# Side-chain swaps in a minibinder against HypA

The target was the hydrogenase maturation factor HypA.

Target sequence: MHEITLCHHAMEIMQQHARQNHARRITAVWFEIGAFSCVEAESLRFCFDMVCRGTLAEGCELHLLEQQAQCWCHDCRVDVQLLAPQVLVCPQCGGRNLRVQADDGLQLKRLEIE

Starting binder: QRIIDFRNGSESGERISSERSRRDFARMFRELARRNGIRVSEAKFRRLVRRYYDLGSRFDPAAV

Backbone model:
Amino acid sequence: MHEITLCHHAMEIMQQHARQNHARRITAVWFEIGAFSCVEAESLRFCFDMVCRGTLAEGCELHLLEQQAQCWCHDCRVDVQLLAPQVLVCPQCGGRNLRVQADDGLQLKRLEIE
Amino acid sequence: QRIIDFRNGSESGERISSERSRRDFARMFRELARRNGIRVSEAKFRRLVRRYYDLGSRFDPAAV
């Protein structure tokens, strides 16, 4: 996944919403990183800082929530949290009869504007 | 100070796409370099687009 492309697109969406609300600045943003997105938070932070320069969001607080890799195990009939997104086995029974519940993308959750 | 919350299932404000054409990526990359005061020769620019778009490498500020 291209973190810089994601950050640039995120900035376009952030600015669109800020303009619609007549904001002069974006002071904070919250994103949720889907467990299966293959997005690395540290890389995203680097890219976001670069993308924000010269925009309404320059210097804003960046809040990243990394989603846990939740699945439903059909054999155990419970929700389980995978050991890692790449390890698609139930940590309780070792089975693979899972329904993915966690996301595979980046989501904008909240903006703080002035 | 105002807060905008995006609910699960909200269409335009929730999910961030990573898709972009090579031409749009290159244009975006030039604009970002300019805004950050980074001077890049045309030859280096082509290598960076190949590295980050064609090969899909993770962004490394030190490699710019």

All structures and binding outcomes here were computed predictions, not measurements.

## Step 1: Gly13→Glu + Arg58→Gly

The starting binder was the first template. Its Gly13 grazed target Leu108, while Arg58 salt-bridged target Glu3 and touched Glu40. The predicted interface became weaker. The variant could not be placed reliably, leaving the cause unclear.

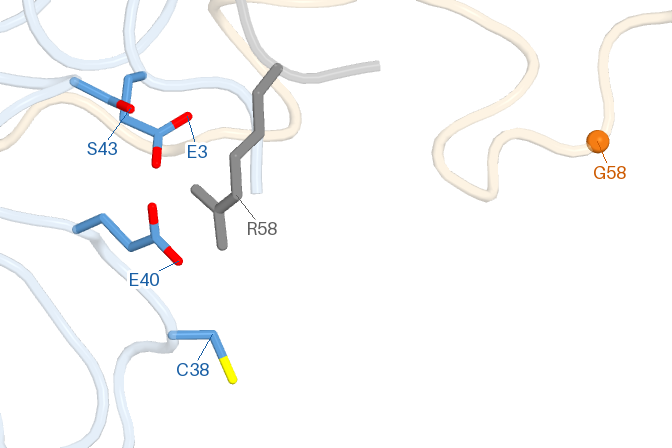
Arg58→Gly overlaid on the template's pose near target Glu3 and Glu40, with the old side chain gray, the new orange and target residues blue. Throughout, dashed lines are the polar contacts of just the one model drawn; the text follows the consensus of the predictions, so the two can differ.

## Step 2: Asn8→Thr + Arg15→His + Tyr52→Val

Asn8 had no steady partner, Arg15 salt-bridged target Asp104, and Tyr52's backbone hydrogen-bonded to target His2. Predicted affinity moved downward. No trustworthy complex emerged, though losing the salt bridge may have mattered.

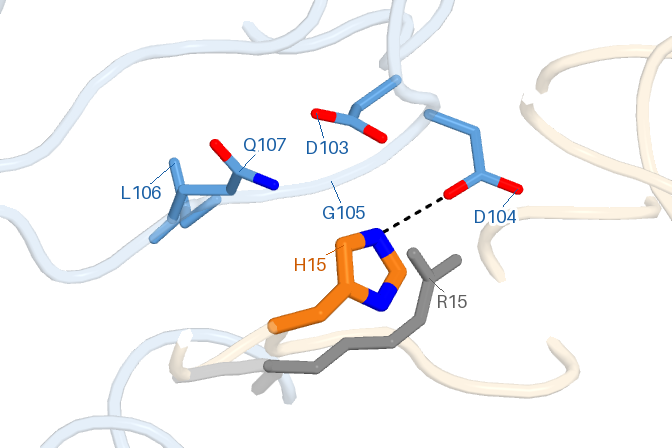
Arg15→His near target Asp103 and Asp104.

## Step 3: Gly13→Leu + Gly56→Tyr

These glycines brushed target Leu108 and His2, respectively. Modelled association was disfavored relative to the template. The geometry was uncertain, but bulky side chains may have strained the loops.

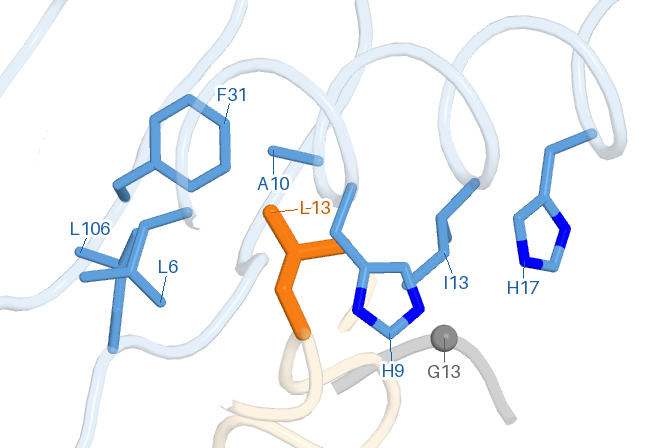
Gly13→Leu overlaid on the template's pose, with target His9, Ile13 and His17.

## Step 4: Gly13→Glu + Ser18→Arg

Gly13 skimmed target Leu108, and Ser18 rested against target Met1 and Leu6. The complex was predicted to be less stable. Its structure was too uncertain to explain why.

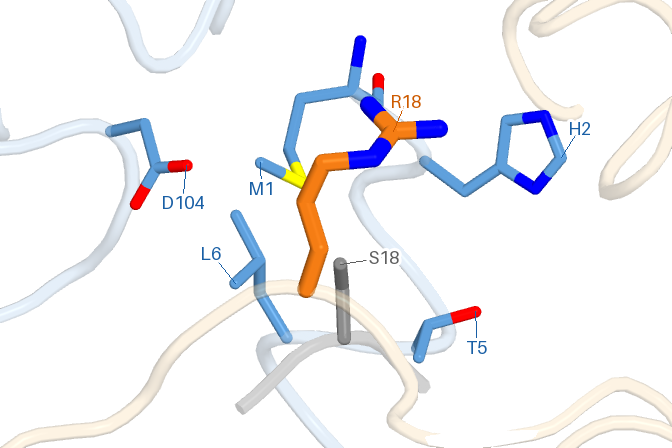
Ser18→Arg near target Met1 and Leu6.

## Step 5: Ile4→Glu + Tyr52→Pro

Binder Ile4 lay against target Asn21, Leu111 and Ile113, while Tyr52's backbone bonded to target His2. Predicted affinity fell. No dependable arrangement emerged; a charge beside hydrophobic residues or a proline in a helix could each have hurt.

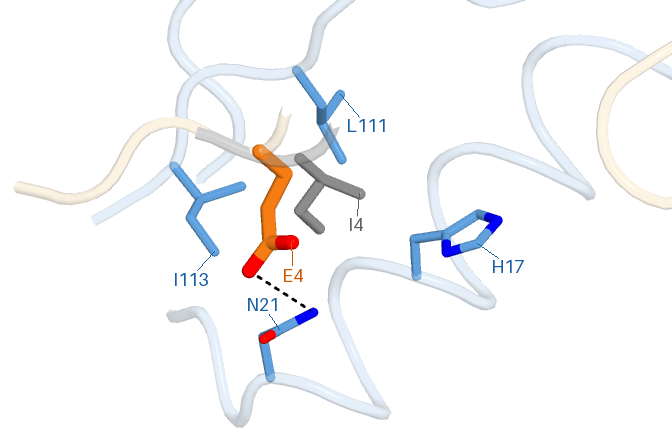
Ile4→Glu near target Leu111 and Ile113.

## Step 6: Asn8→Asp + Arg35→Met + Arg58→Thr

Asn8 lacked lasting contacts, Arg35 hydrogen-bonded to the target backbone at Val51 and Arg53, and Arg58 paired with target Glu3. The modelled interface weakened. New contacts were uncertain, but methionine's side chain could not have donated arginine's hydrogen bonds.

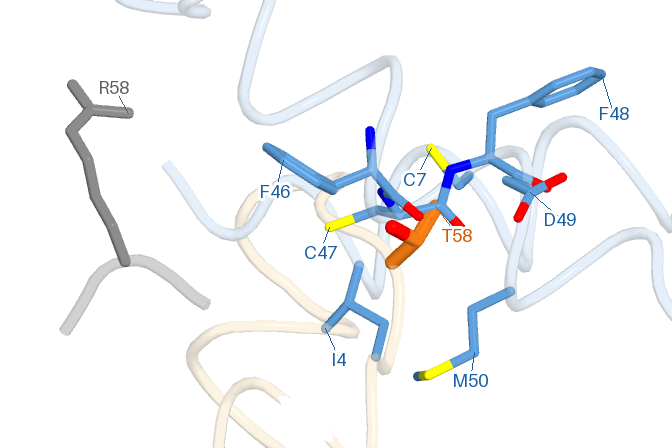
Arg58→Thr overlaid on the template's pose, with target Phe46, Cys47 and Met50.

## Step 7: Arg2→Lys + Asp5→Asn + Glu14→Arg

Arg2 bonded to target Asn21 and Ile113, Asp5 salt-bridged target Arg110, and Glu14 paired backbones with target Leu108. Computed affinity moved downward. The placement was unreliable, although neutralizing Asp5 was a plausible cost.

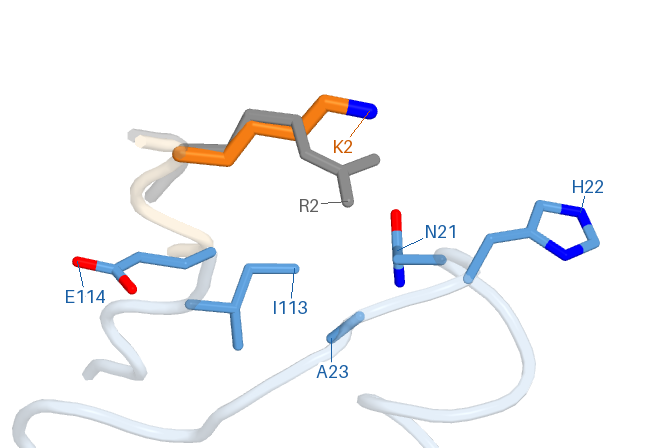
Arg2→Lys near target Asn21 and Ile113.

## Step 8: Arg20→Met + Arg58→Ser

Arg20 touched target Thr5, hydrogen-bonded to His8 and salt-bridged Glu12; Arg58 paired with target Glu3. Predicted association was strongly favored over the starting binder, and this variant became the template.

Met20 lay across target Thr5, His8 and His9, Ser58 just reached target Met1, and binder Ile16 gained contact with target Leu108. Nonpolar packing on the target helix may have outweighed the lost salt bridges, which often contribute little in water, but neither swap was tested alone.

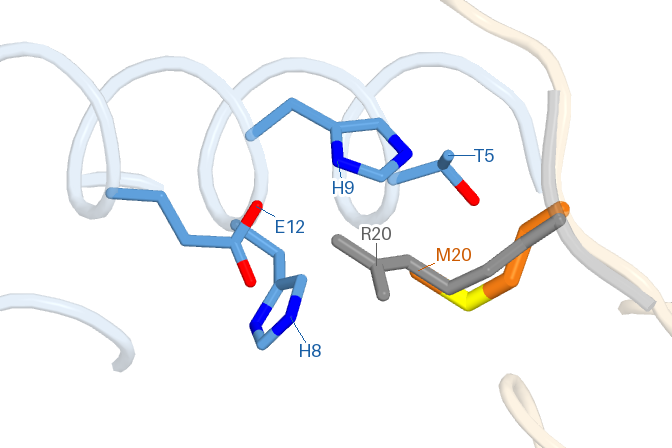
Arg20→Met near target Thr5, His8, His9 and Glu12.

## Step 9: Arg2→Ala + Met28→Tyr

Arg2 engaged target Asn21 and Ile113, while Met28 leaned on target Ile4 and His8. The modelled complex was more stable, and both swaps were carried forward.

Ala2 lost the bond to target Asn21 but kept its backbone pairing with Ile113. Tyr28 retained methionine's partners, and binder Tyr52 now met target Ile4. The ring at position 28 perhaps covered that patch better.

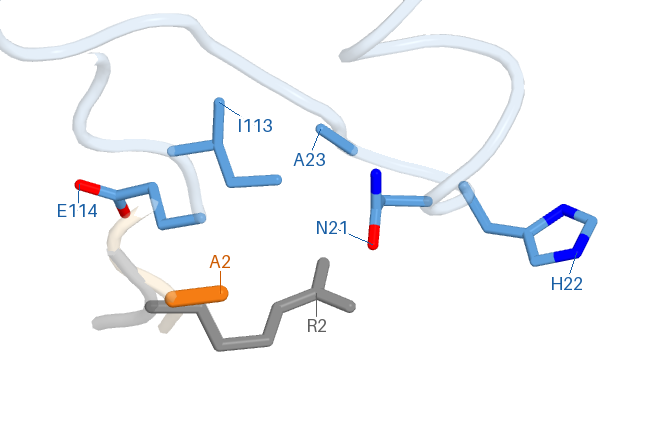
Arg2→Ala near target Asn21 and Ile113.

## Step 10: Ala2→Arg + Ile4→Thr + Ala33→Leu

Binder Ala2 and Ile4 paired backbones with target Ile113 and Leu111, while Ala33 had no regular partner. Predicted affinity rose, and all three swaps entered the template.

Arg2 recovered its bond to the backbone of target Asn21, Thr4 hydrogen-bonded to target His17, and Leu33 grazed target Met50. Threonine keeps isoleucine's strand-friendly branching and adds a hydroxyl, which may have suited the histidine, though the credit could not be divided.

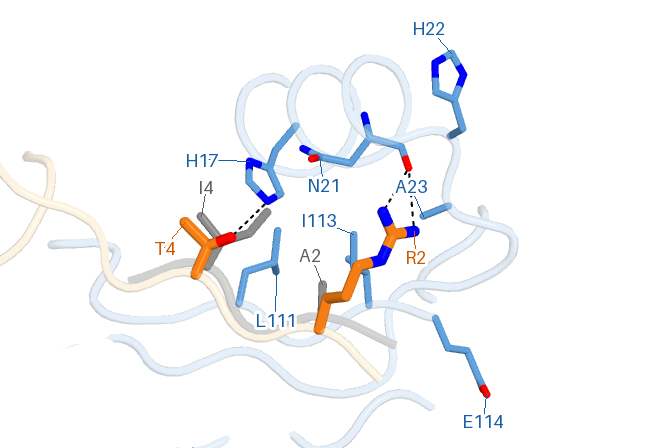
Ala2→Arg + Ile4→Thr near target His17, Asn21, Leu111 and Ile113.

## Step 11: Glu14→Thr + Ser17→Asn

Glu14 touched target Ile13 and paired backbones with Leu108; Ser17 met target His9. The predicted interface became neither stronger nor weaker, so the template stayed. Thr14 preserved the pairing and Asn17 the histidine contact, probably making these near-equivalents.

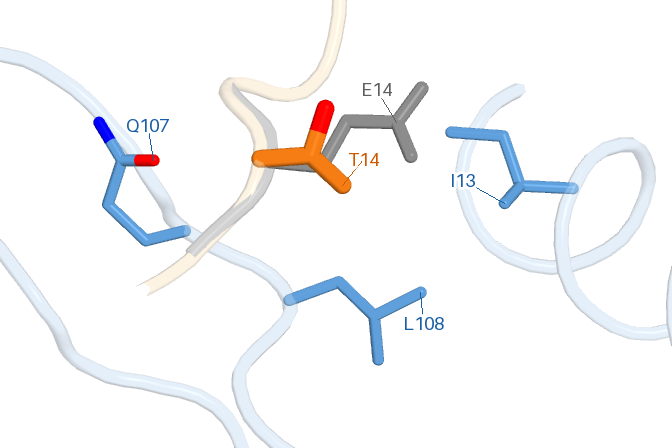
Glu14→Thr near target Ile13, Gln107 and Leu108.

## Step 12: Glu19→Phe + Tyr53→Trp

Glu19's backbone bonded to target His9, and Tyr53 skimmed target His2. Computed affinity hardly moved, and neither swap was kept. Both contacts persisted, and the new rings apparently found nothing more to grip.

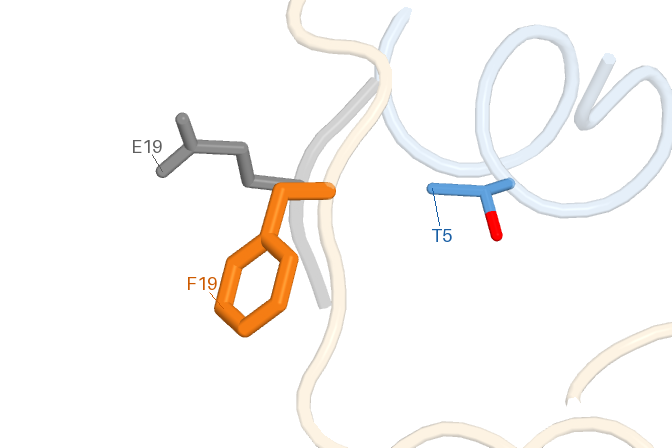
Glu19→Phe near target Thr5.

## Step 13: Thr4→Leu + Ser12→Asp + Tyr28→Gln

Thr4 and Ser12 hydrogen-bonded to target His17 and Lys109, respectively, while Tyr28 covered target Ile4 and His8. Modelled association was disfavored relative to the template.

Leu4 traded the histidine bond for packing, Asp12 disengaged, and Gln28 lost target Ile4. Any of these could have contributed.

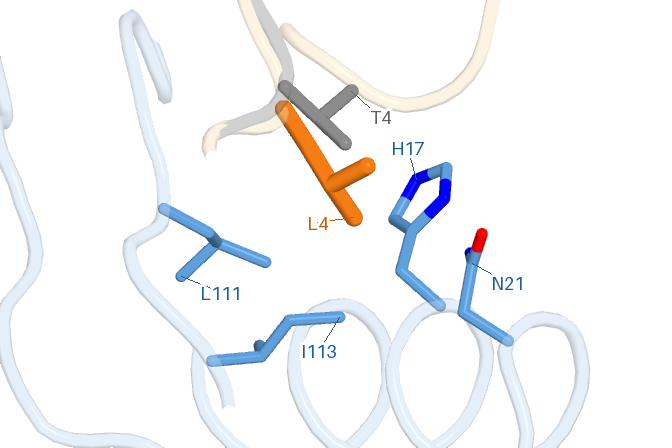
Thr4→Leu near target His17, Asn21, Leu111 and Ile113.

## Step 14: Glu14→Ser + Ser17→Asn + Asp54→Arg

Glu14 contacted target Ile13 and Leu108, Ser17 touched target His9, and Asp54 had no steady partner. The predicted complex was less stable.

Ser14 kept its backbone pairing, Arg54 brushed target His2, and binder Phe59 lost its bond to target Glu3. Since Asn17 was tolerated in step 11, suspicion fell on the other swaps.

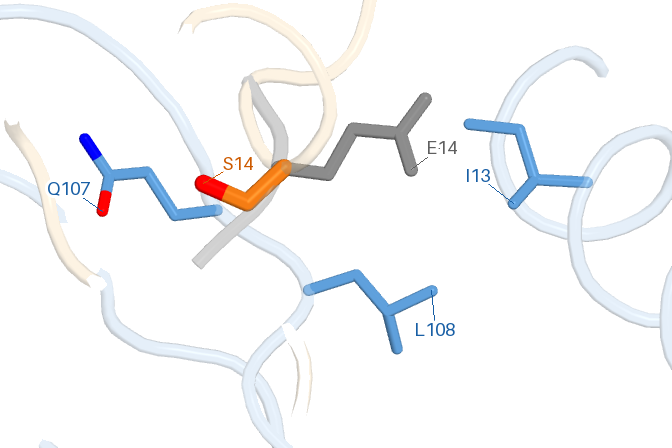
Glu14→Ser near target Ile13 and Leu108.

## Step 15: Phe6→His + Asn36→Tyr

Phe6 nestled against target His17 and the Leu108–Leu111 stretch; Asn36 hydrogen-bonded to target Met50 and Arg53. Predicted affinity fell sharply.

His6 only grazed target Lys109, and binder Arg2, Thr4 and Asp5 lost their side-chain bonds. Tyr36 kept the packing without the hydrogen bonds. The polar ring at position 6 probably anchored the strand poorly, though Tyr36 may have shared the blame.

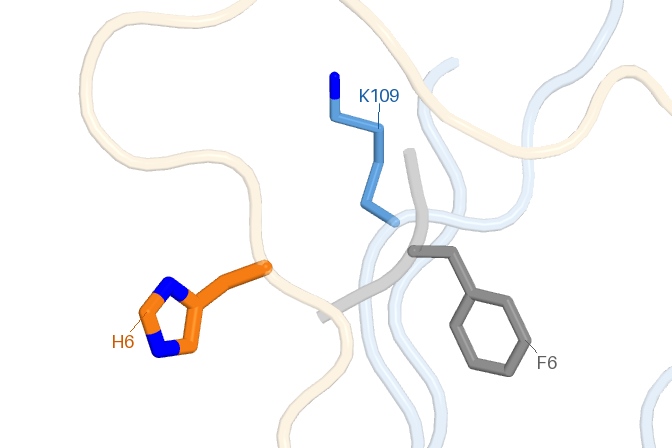
Phe6→His near target Lys109, with the old binder overlaid on the new pose.

## Step 16: Met20→Arg + Tyr53→Gly + Phe59→Tyr

Met20 touched target Thr5 and His8, Tyr53 brushed target His2, and Phe59 sat among target Ile4, Phe46, Cys47 and Met50. The computed interface became far weaker.

Arg20 kept only target Thr5, while Gly53 and Tyr59 made no lasting contact. The hydrophobic patch may have rejected tyrosine's hydroxyl, but restoring arginine and putting glycine in a helix could also have hurt.

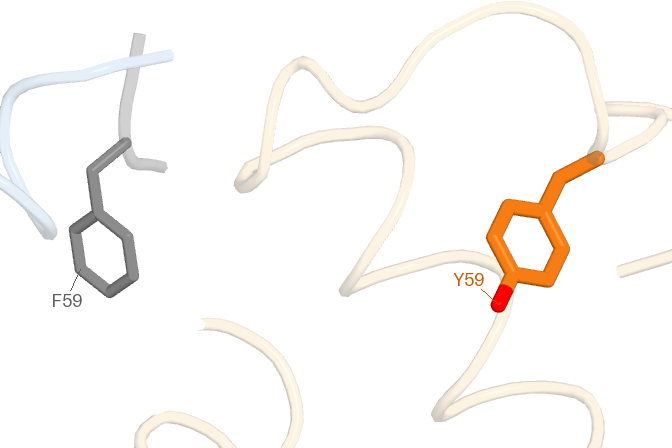
Phe59→Tyr with the old binder overlaid on the new pose and no target residue near enough to draw.

## Step 17: Phe6→Leu + Pro61→Phe

Phe6 lay against target His17 and Leu108–Leu111, and Pro61 against target Phe46. Predicted affinity moved downward.

Leu6 kept most partners but lost target Arg110, binder Thr4 lost target His17, and Phe61 found no stable contact. As in step 15, replacing Phe6 may have unsettled its neighbors, although the proline's loss confounded that reading.

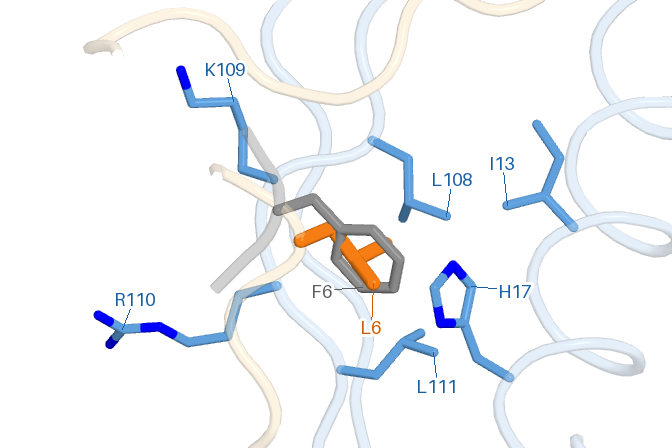
Phe6→Leu near target His17, Leu108 and Arg110.

## Step 18: Glu14→Ala + Ser18→Asp

Glu14 contacted target Ile13 and Leu108, and Ser18 touched target Leu6. Modelled association was on par with the template, which was retained. Ala14 still paired with target Leu108 and Asp18 still met target Leu6, suggesting that position 14 worked mainly through its backbone.

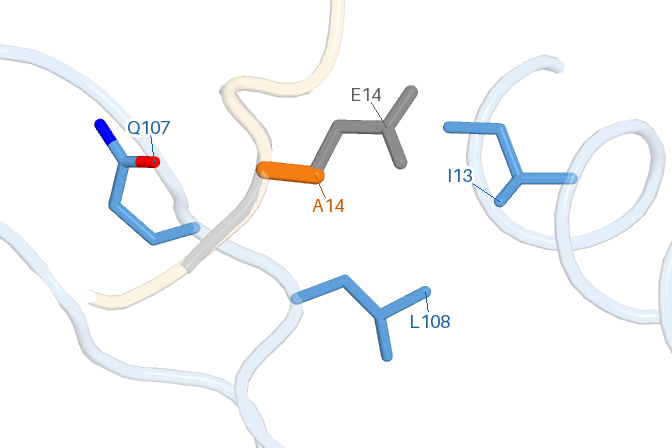
Glu14→Ala near target Ile13 and Leu108.

## Step 19: Arg2→Met + Phe25→Gln

Arg2 bonded to target Asn21 and Ile113, and Phe25 pressed against target Ile4. The predicted complex was far less stable.

Met2 lost the bond to target Asn21, while binder Gln25 and Tyr28 both missed target Ile4. Because step 9 had tolerated losing that bond, disrupted aromatic packing was the likelier cause.

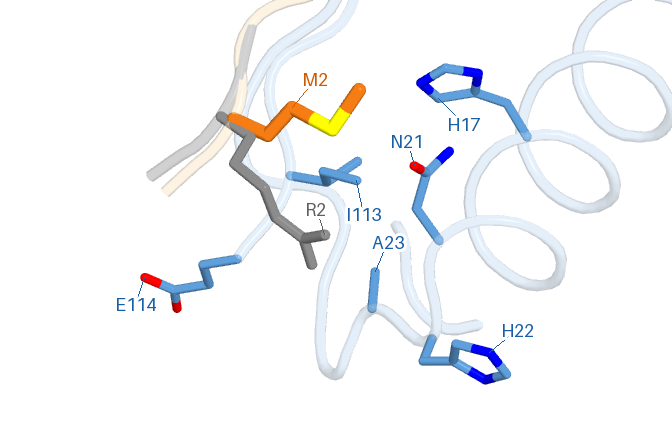
Arg2→Met near target Asn21 and Ile113.

## The final template and what HypA wanted

The best design came from step 10 and was predicted to bind far better than the start. It carried Ile4→Thr + Arg20→Met + Met28→Tyr + Ala33→Leu + Arg58→Ser.

Final binder: QRITDFRNGSESGERISSEMSRRDFARYFRELLRRNGIRVSEAKFRRLVRRYYDLGSSFDPAAV

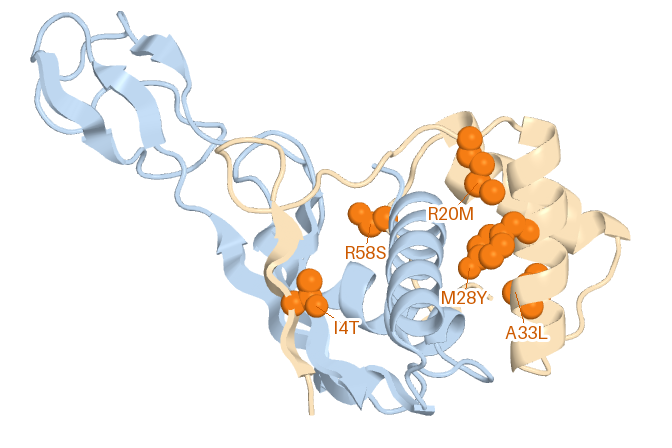
The final complex, with the target pale blue, the binder pale orange and side chains that differ from the start as orange spheres.

The predictions favored a binder strand paired with target Lys109–Ile113, carrying an aromatic Phe6, a small polar Thr4 facing target His17 and an acidic Asp5 facing target Arg110. In the following loop, they favored hydrophobic Ile16 and Met20 against the target's first helix, with Arg15 opposite target Asp104.

They also favored aromatic Phe25, Tyr28, Phe29, Tyr52 and Phe59 around target Ile4, and hydrogen-bond donors Arg35 and Asn36 beside target Met50–Arg53. Binder positions 2, 14, 17 and 19 appeared more forgiving.

Above all, the predictions argued against more polar replacements for binder Phe6, Phe25 or Phe59, one of which accompanied each of the largest losses. Because swaps always came in groups, these preferences remained inferences.